# Nanobody variants against a LytTR family regulator

The target was a bacterial two-component transcriptional regulator of the LytTR family.

Target sequence: MIRALIVDDSELARFELEHQLRSHPQIQIVGQADDIHSAEALIESAAPDLLFLDIDLPGGNALQLLERLEHIPPIIFTTAFEQYALKAFEFNTVDYLLKPIQPERLAKALAKVDVPAERQSLLTPESQIFVKDGERCFLVKLKDIRCLEAVGNYSQLYFGAHSPLLYRSLNKIEERLDPNVFFRASRQHIVNLSYVEHVEPWSNGGLRLKLKGGQEIEVSRRQSGVLKQMLSF

Starting nanobody, numbered sequentially along the chain: EVQLVESGGGLVQAGGSLRLFCAASGFTVSNYITAWLRQAPGKRREWVALILPSGTTLYAKSVKDRFTISRDNAKNTVSLQMNSLKPEDTAIYFCGKKEIQGGRVYASWGQGTQVTVSS

Backbone model:
């Protein structure tokens, strides 16, 4: 039994989703909310396993709600617009659904729901984030991101052939990443250790990482010491 | 709870082969640096082989080209194929894992499995 909360300012949208969820008896709707303040209170009190969250809530966006939460459940975003912009980080995003929600898409999204909400302090490699690049939107798993690079007040995420910018510093992003998966190589880079093909000596006793796909990342002197400790048994 | 349980040790004649297994629970092996170490009687513990999350492997000079570390992500196990065994390979073999907590590096080990190579 998956305990779900619906957050959407549209009464019709909440009713339609509730109606469609009747075909999915594994889902128990434990509450509904129409703004971020009532949603925050319900999430705290009900401790849901799943959150259906409208991207465009009045008075603020979905990210404002999630930034207030100490414990973030798995999320299925809903949206009336495919190109709606989100800054997404540290979210256990299962999927996103375009309104009006098609039954096949809802079923596919629900099939991905697996994890209780109680382990929300760090993101896992299977966690997904929603990132916008111009008019294109990406729902990307953390495990598919090979590295992050500081670019001014932004962080550039590298996955596949894409490198969108996220308005969030590496320091803030790092707080939500598992350091055993995402290693802070320097002030400039966080590296996914799943993409490290080679570790080699570099100037001043430091290390350099060669990533799958050819990227080369210099590890700061301080962080080279940490990496050497991880490689020394 | 993190657990590492080794198996597959035993007695084998010089020149023979053994395959060791490390069953992991409480963590996903592909997300961590994991390794095999060994300790012979009266000697210091030494690393044997390690595997990075990327799948990249490193070996101690004494075992290079004879031992192969691998992992099975579906079974959440790390294995060590040991070929062309020598009496000097006699030791308790341990499976290990490195992790970072609060900026510090920690290691976890299993209980070990005995490998004895007779001449």
């Amino acid at each position: 039994m998956i305990r779900a909360l619906i957050v959407d300012d549209s009464e019709l949208a909440r009713f339609e989703l509730e109606h469609q969820l009747r075909s999915h008896p594994q889902i128990q709707i434990v509450g509904q909310a129409d703004d971020i303040h009532s949603a925050e209170a319900l999430i705290e009190s009900a401790a849901p396993d799943l959150l259906f969250l409208d991207i465009d809530l009045p008075g603020g966006n979905a990210l404002q709600l999630l930034e207030r939460l100490e414990h973030i459940p798995p999320i299925i975003f809903t949206t009336a617009f495919e190109q709606y912009a989100l800054k997404a980080f540290e979210f256990n995003t299962v999927d996103y659904l375009l309104k009006p929600i098609q039954p096949e898409r809802l079923a596919k999204a629900l099939a991905k729901v697996d994890v209780p909400a109680e382990r929300q302090s760090l993101l896992t490699p299977e966690s997904q984030i929603f990132v916008k690049d111009g008019e294109r939107c990406f729902l990307v798993k953390l495990k598919d991101i090979r590295c992050l690079e500081a670019v001014g007040n932004y962080s550039q995420l590298y996955f596949g052939a894409h490198s969108p910018l996220l308005y969030r510093s590496l320091n803030k992003i790092e707080e939500r990443l598992d350091p055993n998966v995402f290693f802070r190589a320097s002030r400039q880079h966080i590296v996914n250790l799943s993409y490290v093909e080679h570790v080699e000596p570099w100037s001043n006793g430091g290390l350099r990482l060669k990533l799958k796909g050819g990227q080369e990342i210099e590890v700061s002197r301080r962080q080279s010491g940490v990496l050497k400790q991880m490689l020394s048994f | 709870e993190v657990q590492l349980v080794e198996s597959g040790g035993g007695l084998v004649q010089a020149g023979g082969s053994l395959r060791l297994f490390c069953a992991a629970s409480g963590f996903t092996v592909s997300n961590y640096i994991t390794a095999w170490l060994r300790q012979a009687p009266g000697k210091r513990r030494e690393w044997v082989a390690l595997i990075l999350p990327s799948g990249t492997t490193l070996y101690a000079k004494s075992v290079k080209d004879r031992f192969t570390i691998s992992r099975d992500n579906a079974k959440n196990t790390v294995s060590l194929q040991m070929n062309s065994l020598k009496p000097e390979d006699t030791a308790i073999y341990f499976c290990g894992k490195k992790e970072i907590q609060g900026g510090r590096v920690y290691a976890s080990w299993g209980q070990g499995t005995q490998v004895t190579v007779s001449s």

All structures and binding changes were computed with a structure prediction model, and none was measured at the bench.

## p.Pro53Phe

With p.Pro53Phe in CDR2, the variant ranked far lower than the starting nanobody, which remained the working design. Pro53 had rested against Leu193 in a target helix. The variant could not be placed reliably, so the contacts of Phe53 were unknown. The aromatic ring may have been too large, or the loop may have needed proline's restricted backbone.

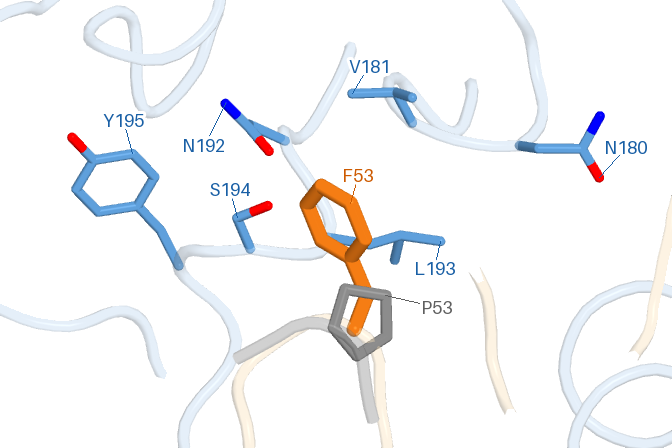
Close-up of p.Pro53Phe overlaid on the earlier pose, with the old side chain gray, the new one orange, and target residues including Leu193 and Ser194 blue. Throughout, dashed lines are the polar contacts of just the one model drawn; the discussion ignores those that don't recur across predictions.

## p.Ser54Arg + p.Thr56Phe

The CDR2 pair p.Ser54Arg + p.Thr56Phe heavily underperformed in silico and was dropped. Ser54 had touched target Ser194 and Val196 and hydrogen-bonded to the Val196 backbone. Thr56 had lain against target Glu197, bonding to its backbone and that of Val196. No dependable pose emerged with the two bulky replacements, and their effects could not be separated.

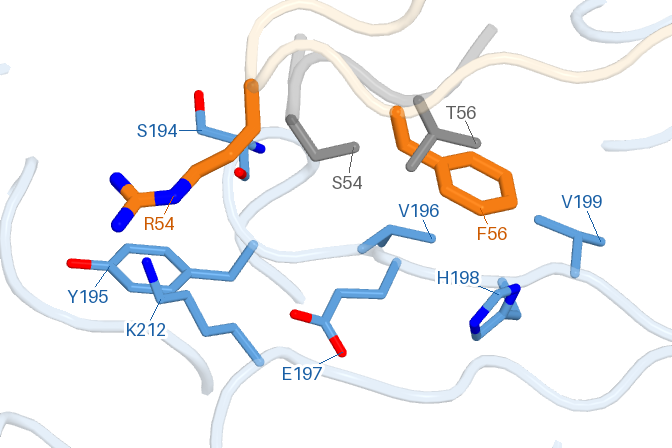
The swaps p.Ser54Arg + p.Thr56Phe with target Ser194, Val196, Glu197 and His198.

## p.Ser54Ile

On its own, p.Ser54Ile was predicted to impair binding severely, and it was not kept. The binding pose became uncertain. Isoleucine replaces serine's small hydroxyl-bearing side chain with a branched hydrocarbon, so crowding or loss of the hydrogen bond to the target's Val196 backbone was a plausible cause.

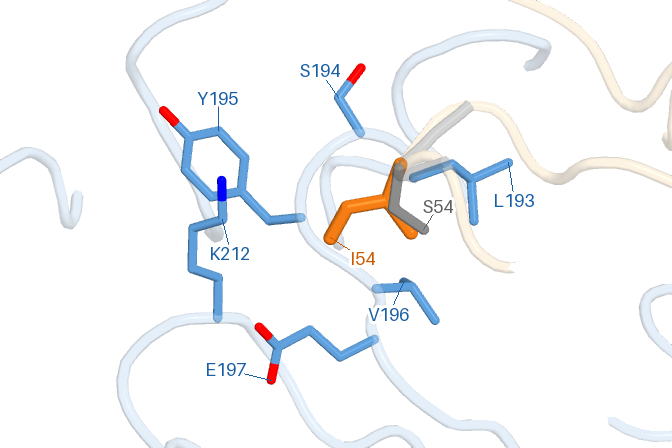
The swap p.Ser54Ile superimposed on the earlier pose, with target Ser194, Tyr195 and Val196.

## p.Ile33His

In CDR1, p.Ile33His was far inferior by the score, leaving the working design unchanged. Ile33 had packed against target Met230 and Phe233, both hydrophobic. The model found no convincing placement for the variant. A flat, polar imidazole was probably a poor substitute for an aliphatic side chain on this greasy surface.

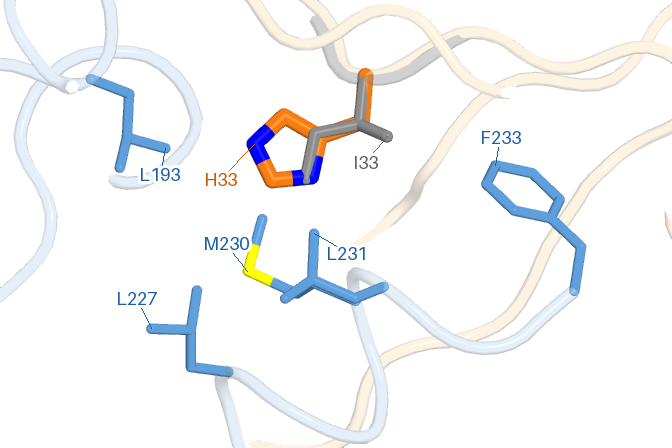
The swap p.Ile33His laid over the earlier pose, with target Met230, Leu231 and Phe233.

## p.Thr56Leu

Computed binding went up sharply with p.Thr56Leu, and this variant became the working design. The CDR2 residue gave up threonine's hydrogen bonds to the backbone of target Val196 and Glu197, and as leucine it lay against Glu197 and His198. Nearby, binder Leu52 gained contacts with target Val196 and Leu231, and binder Ser54 with target Tyr195. Broader packing along CDR2 appeared to outweigh the lost bonds, whose net value can be small when water offers the same bonding.

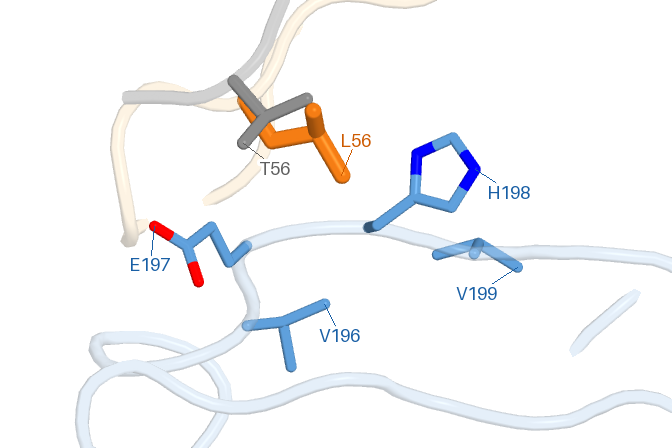
The swap p.Thr56Leu beside target Val196, Glu197, His198 and Val199.

## p.Leu50Asp

Added to the Leu56 design, p.Leu50Asp ranked higher and was carried forward. This CDR2 position touched target Leu231 both before and after the swap, while binder Ile33 and Leu58 each picked up a contact with that same leucine. Aspartate's own contact did not explain the gain, since a carboxylate is no natural partner for leucine. The shorter side chain may have let its neighbours close around Leu231.

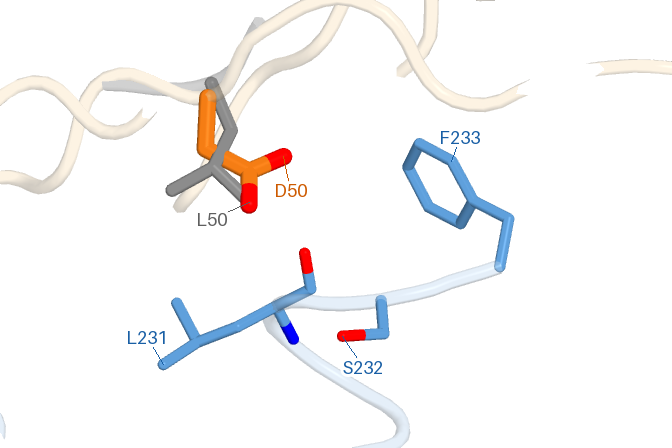
The swap p.Leu50Asp with target Leu231, Ser232 and Phe233.

## p.Lys98Thr + p.Glu99His

The CDR3 pair p.Lys98Thr + p.Glu99His ranked about level with the working design and was not adopted. Lys98 had hydrogen-bonded to the backbone of target Gln229 and leaned on Met230. Thr98 bonded to the Met230 backbone instead and touched Met230 and Phe233. Position 99 stayed marginal, grazing target Asn180 and Met230 as glutamate and only Asn180 as histidine.

Elsewhere, binder Trp47 lost its contact with target Phe233 but gained a hydrogen bond to the Leu231 backbone, and binder Ala107 reached Phe233. These gains and losses may have cancelled.

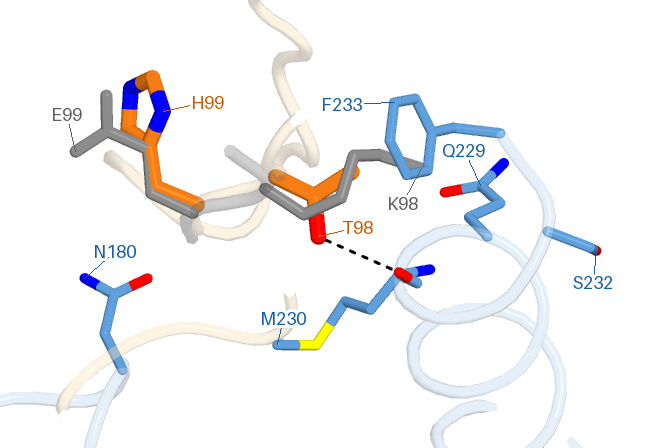
The swaps p.Lys98Thr + p.Glu99His with target Asn180, Gln229, Met230 and Phe233.

## p.Asn31Thr + p.Lys98Thr

The variant p.Asn31Thr + p.Lys98Thr outperformed the working design in silico, so both swaps joined Asp50 and Leu56. Thr98 again moved the hydrogen bond from the backbone of target Gln229 to that of Met230, while staying packed against Met230. In CDR1, Asn31 had only brushed target Asn180 and Val181, and Thr31 brushed Asn180 alone. Position 98 made the more substantial contacts, but neither swap was tested singly, so the gain belonged to the pair.

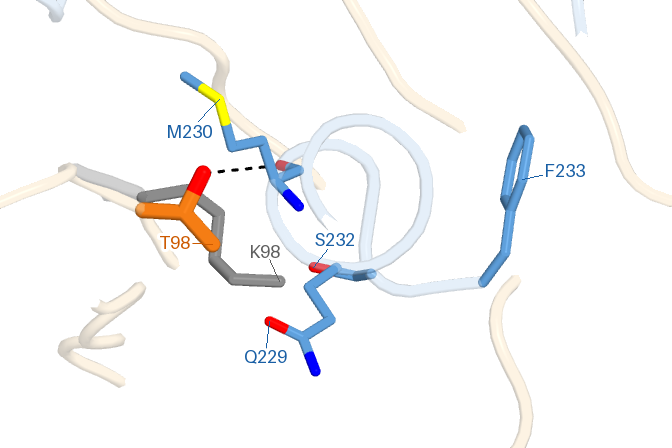
The swap p.Lys98Thr with target Gln229, Met230, Ser232 and Phe233.

## p.Ile33Leu

Computed binding fell steeply with p.Ile33Leu, and Ile33 was retained. Both isomers contacted target Met230 and Leu231, so the contacts did not account for the drop. Taken with the histidine variant, the result suggested that this CDR1 site depended on isoleucine's beta-branched shape as well as its hydrophobicity.

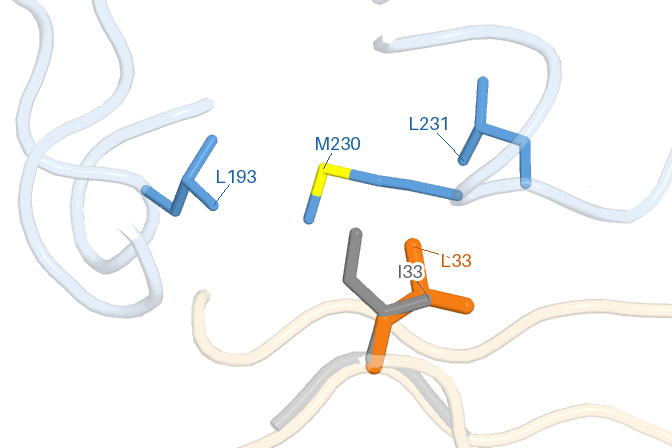
The swap p.Ile33Leu with target Leu193, Met230 and Leu231.

## p.Ile100Leu

The CDR3 swap p.Ile100Leu ranked far below the working design and was set aside. Ile100 had sat against Pro179 in a target loop, with its backbone hydrogen-bonded to Asn180. The leucine variant had no trustworthy pose. Because leucine offers the same backbone groups, the likelier cause was its different branching, which could alter packing or loop shape.

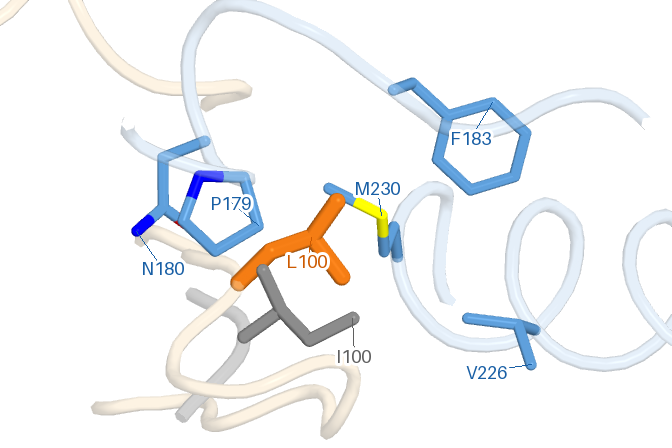
The swap p.Ile100Leu overlaid on the earlier pose, with target Pro179, Asn180 and Phe183.

## p.Leu52Asp + p.Ile100Val

Together, p.Leu52Asp + p.Ile100Val were predicted to impair binding greatly, and neither was kept. Leu52 in CDR2 had spanned target Val196 and Leu231, while Ile100 had engaged target Pro179 and Asn180. The new complex was too uncertain to read. A charge between two hydrophobic residues could have been costly, as could a shorter side chain at Pro179, but the variant did not distinguish these explanations.

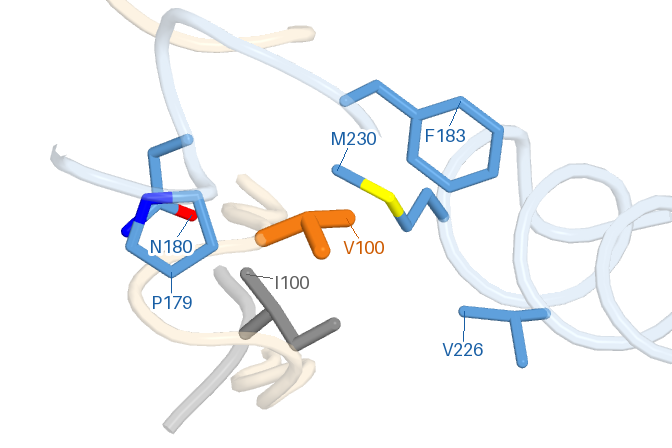
The swap p.Ile100Val placed on the earlier pose, with target Pro179, Asn180 and Phe183.

## p.Tyr32Asn

By the score, p.Tyr32Asn was much inferior to the working design, which kept its tyrosine. This CDR1 residue had packed against target Asn180, and with asparagine the nanobody could not be positioned with confidence. A small amide probably could not replace the broad surface of the aromatic ring.

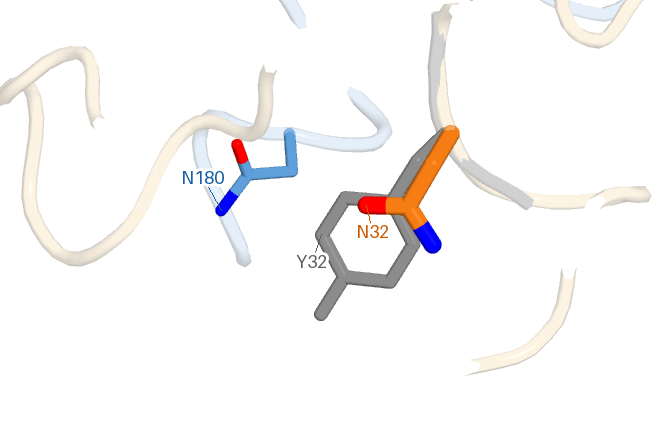
The swap p.Tyr32Asn superimposed on the earlier pose, with target Asn180.

## p.Val105Ile

The variant p.Val105Ile underperformed by a wide margin in silico and was discarded. Val105 in CDR3 had touched Gln229 and Met230 on a target helix. Isoleucine kept both contacts and also reached Val226, so no lost contact explained the result. The extra carbon may have strained the fit against the helix.

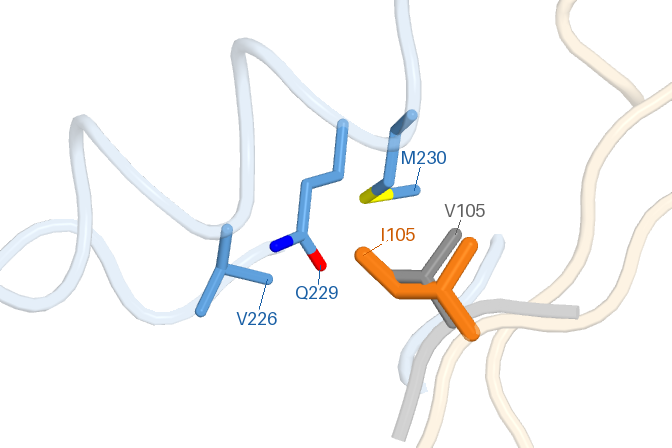
The swap p.Val105Ile beside target Val226, Gln229 and Met230.

## p.Ser54Gln

With p.Ser54Gln, computed binding went far down, and serine stayed. In the working design, Ser54 contacted target Ser194, Tyr195 and Val196, made a main-chain hydrogen bond with the Leu193 backbone, and also bonded to the Val196 backbone. The glutamine variant gave no reliable pose. Glutamine can form hydrogen bonds, so polarity alone seemed insufficient. Like isoleucine and arginine, it was probably too large for this spot.

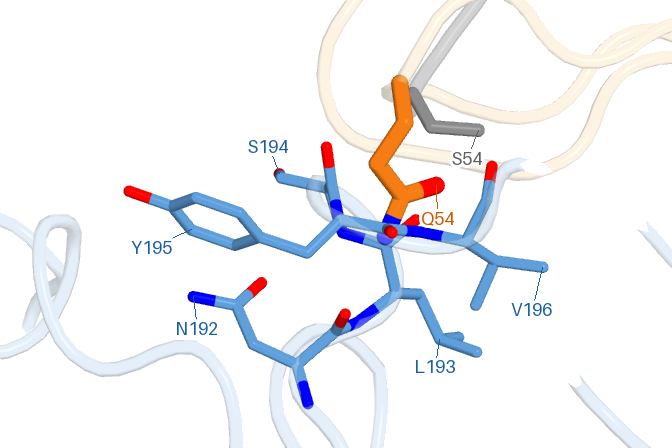
The swap p.Ser54Gln laid over the earlier pose, with target Leu193, Ser194, Tyr195 and Val196.

## p.Leu52Gln

The single swap p.Leu52Gln ranked much lower and was not carried forward. Leu52 had bridged target Val196 and Leu231, whereas the placement of the glutamine variant was unresolved. Even an uncharged polar residue was poorly tolerated, which suggested that this CDR2 position needed to cover the two target side chains with hydrocarbon.

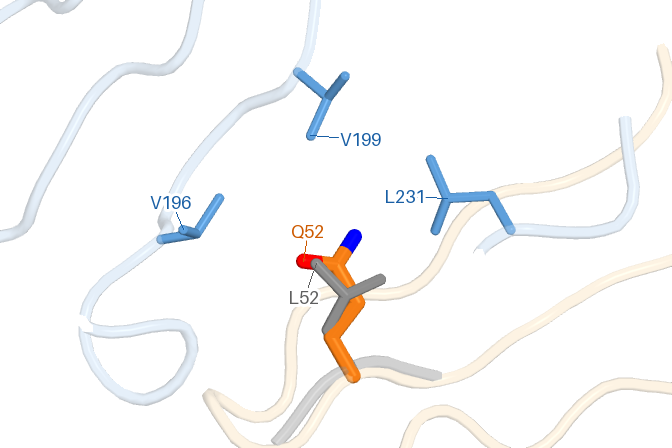
The swap p.Leu52Gln overlaid on the earlier pose, with target Val196, Val199 and Leu231.

## p.Tyr32Pro

The model predicted that p.Tyr32Pro would impair binding, so the working design stood. Tyrosine's contact with target Asn180 disappeared, and Pro32 made no consistent contact of its own. This again pointed to a role for the aromatic ring, although the contacts did not show why proline cost less than asparagine.

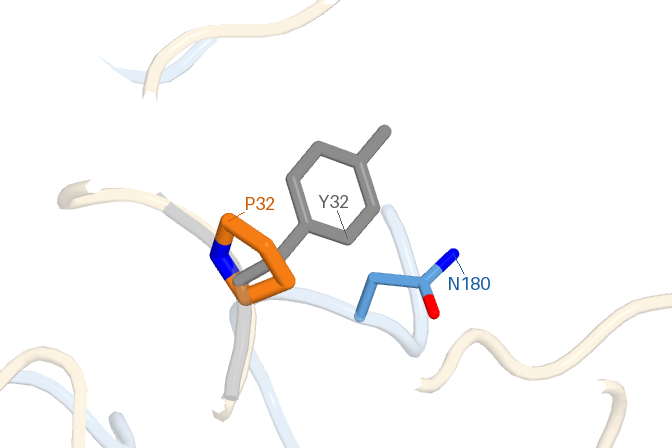
The swap p.Tyr32Pro with target Asn180.

## p.Ile33Leu + p.Ile100Met

The combination p.Ile33Leu + p.Ile100Met was far inferior by the score and was dropped. Leu33 preserved the contacts with target Met230 and Leu231. Met100 retained the Pro179 contact and the backbone hydrogen bond to Asn180, and extended to target Val226 and Met230. Since p.Ile33Leu alone had already caused a large fall, methionine's own effect remained unclear. Its added contacts did not rescue the variant.

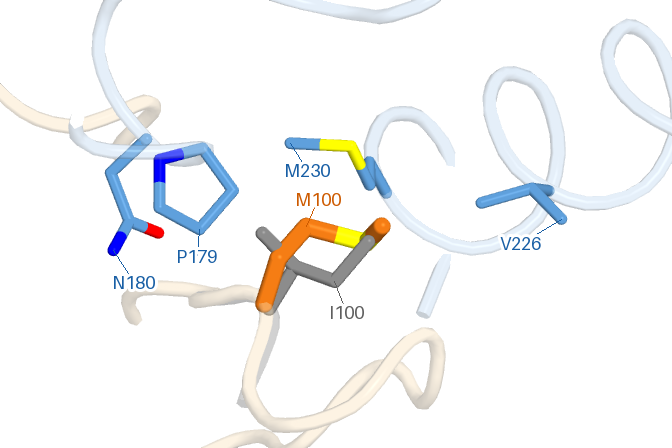
The swap p.Ile100Met with target Pro179, Asn180, Val226 and Met230.

## Final design: p.Asn31Thr + p.Leu50Asp + p.Thr56Leu + p.Lys98Thr

The best design of the series carried these four swaps. It ranked far higher than the starting nanobody, and its interface was modelled with confidence.

Final sequence: EVQLVESGGGLVQAGGSLRLFCAASGFTVSTYITAWLRQAPGKRREWVADILPSGLTLYAKSVKDRFTISRDNAKNTVSLQMNSLKPEDTAIYFCGKTEIQGGRVYASWGQGTQVTVSS

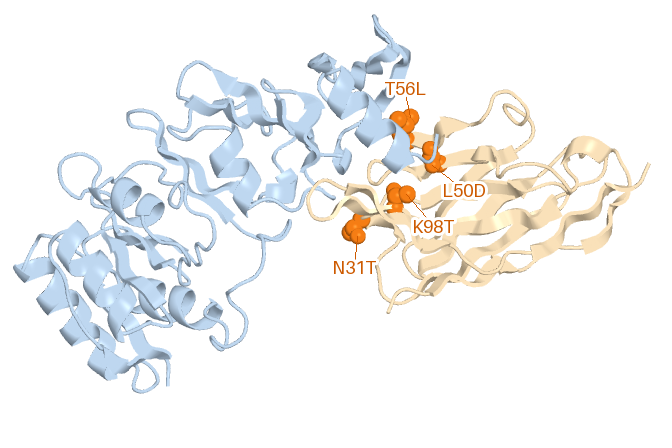
The whole final complex, with the target pale blue, the binder pale orange, and side chains that differ from the start as orange spheres.

## What the predictions favored

Around target Val196, Met230 and Leu231, the predictions favored aliphatic side chains of a particular shape. On the binder, that meant Ile33 against Met230 and Leu231, Leu52 between Val196 and Leu231, and Val105 against Gln229 and Met230. Binder Leu58 and the framework residues Trp47 and Trp109 added contacts along the target's Leu231 to Phe233 stretch, but were never varied.

Along target Leu193 to His198, the preferred CDR2 had a rigid Pro53, a small Ser54 bonded to the target backbone, and leucine rather than threonine at 56. At the target's Pro179 and Asn180 loop, the binder did best with an aromatic Tyr32 and a beta-branched Ile100. Aspartate was preferred to leucine at binder position 50, possibly for an indirect reason, and Thr98 showed a benefit only in combination with Thr31.

The predictions argued against added bulk at binder positions 53 and 54, polar residues at 33 and 52, and removal of the aromatic ring at 32. They also penalized seemingly conservative swaps: leucine at 33 or 100 and isoleucine at 105 each sharply lowered computed binding.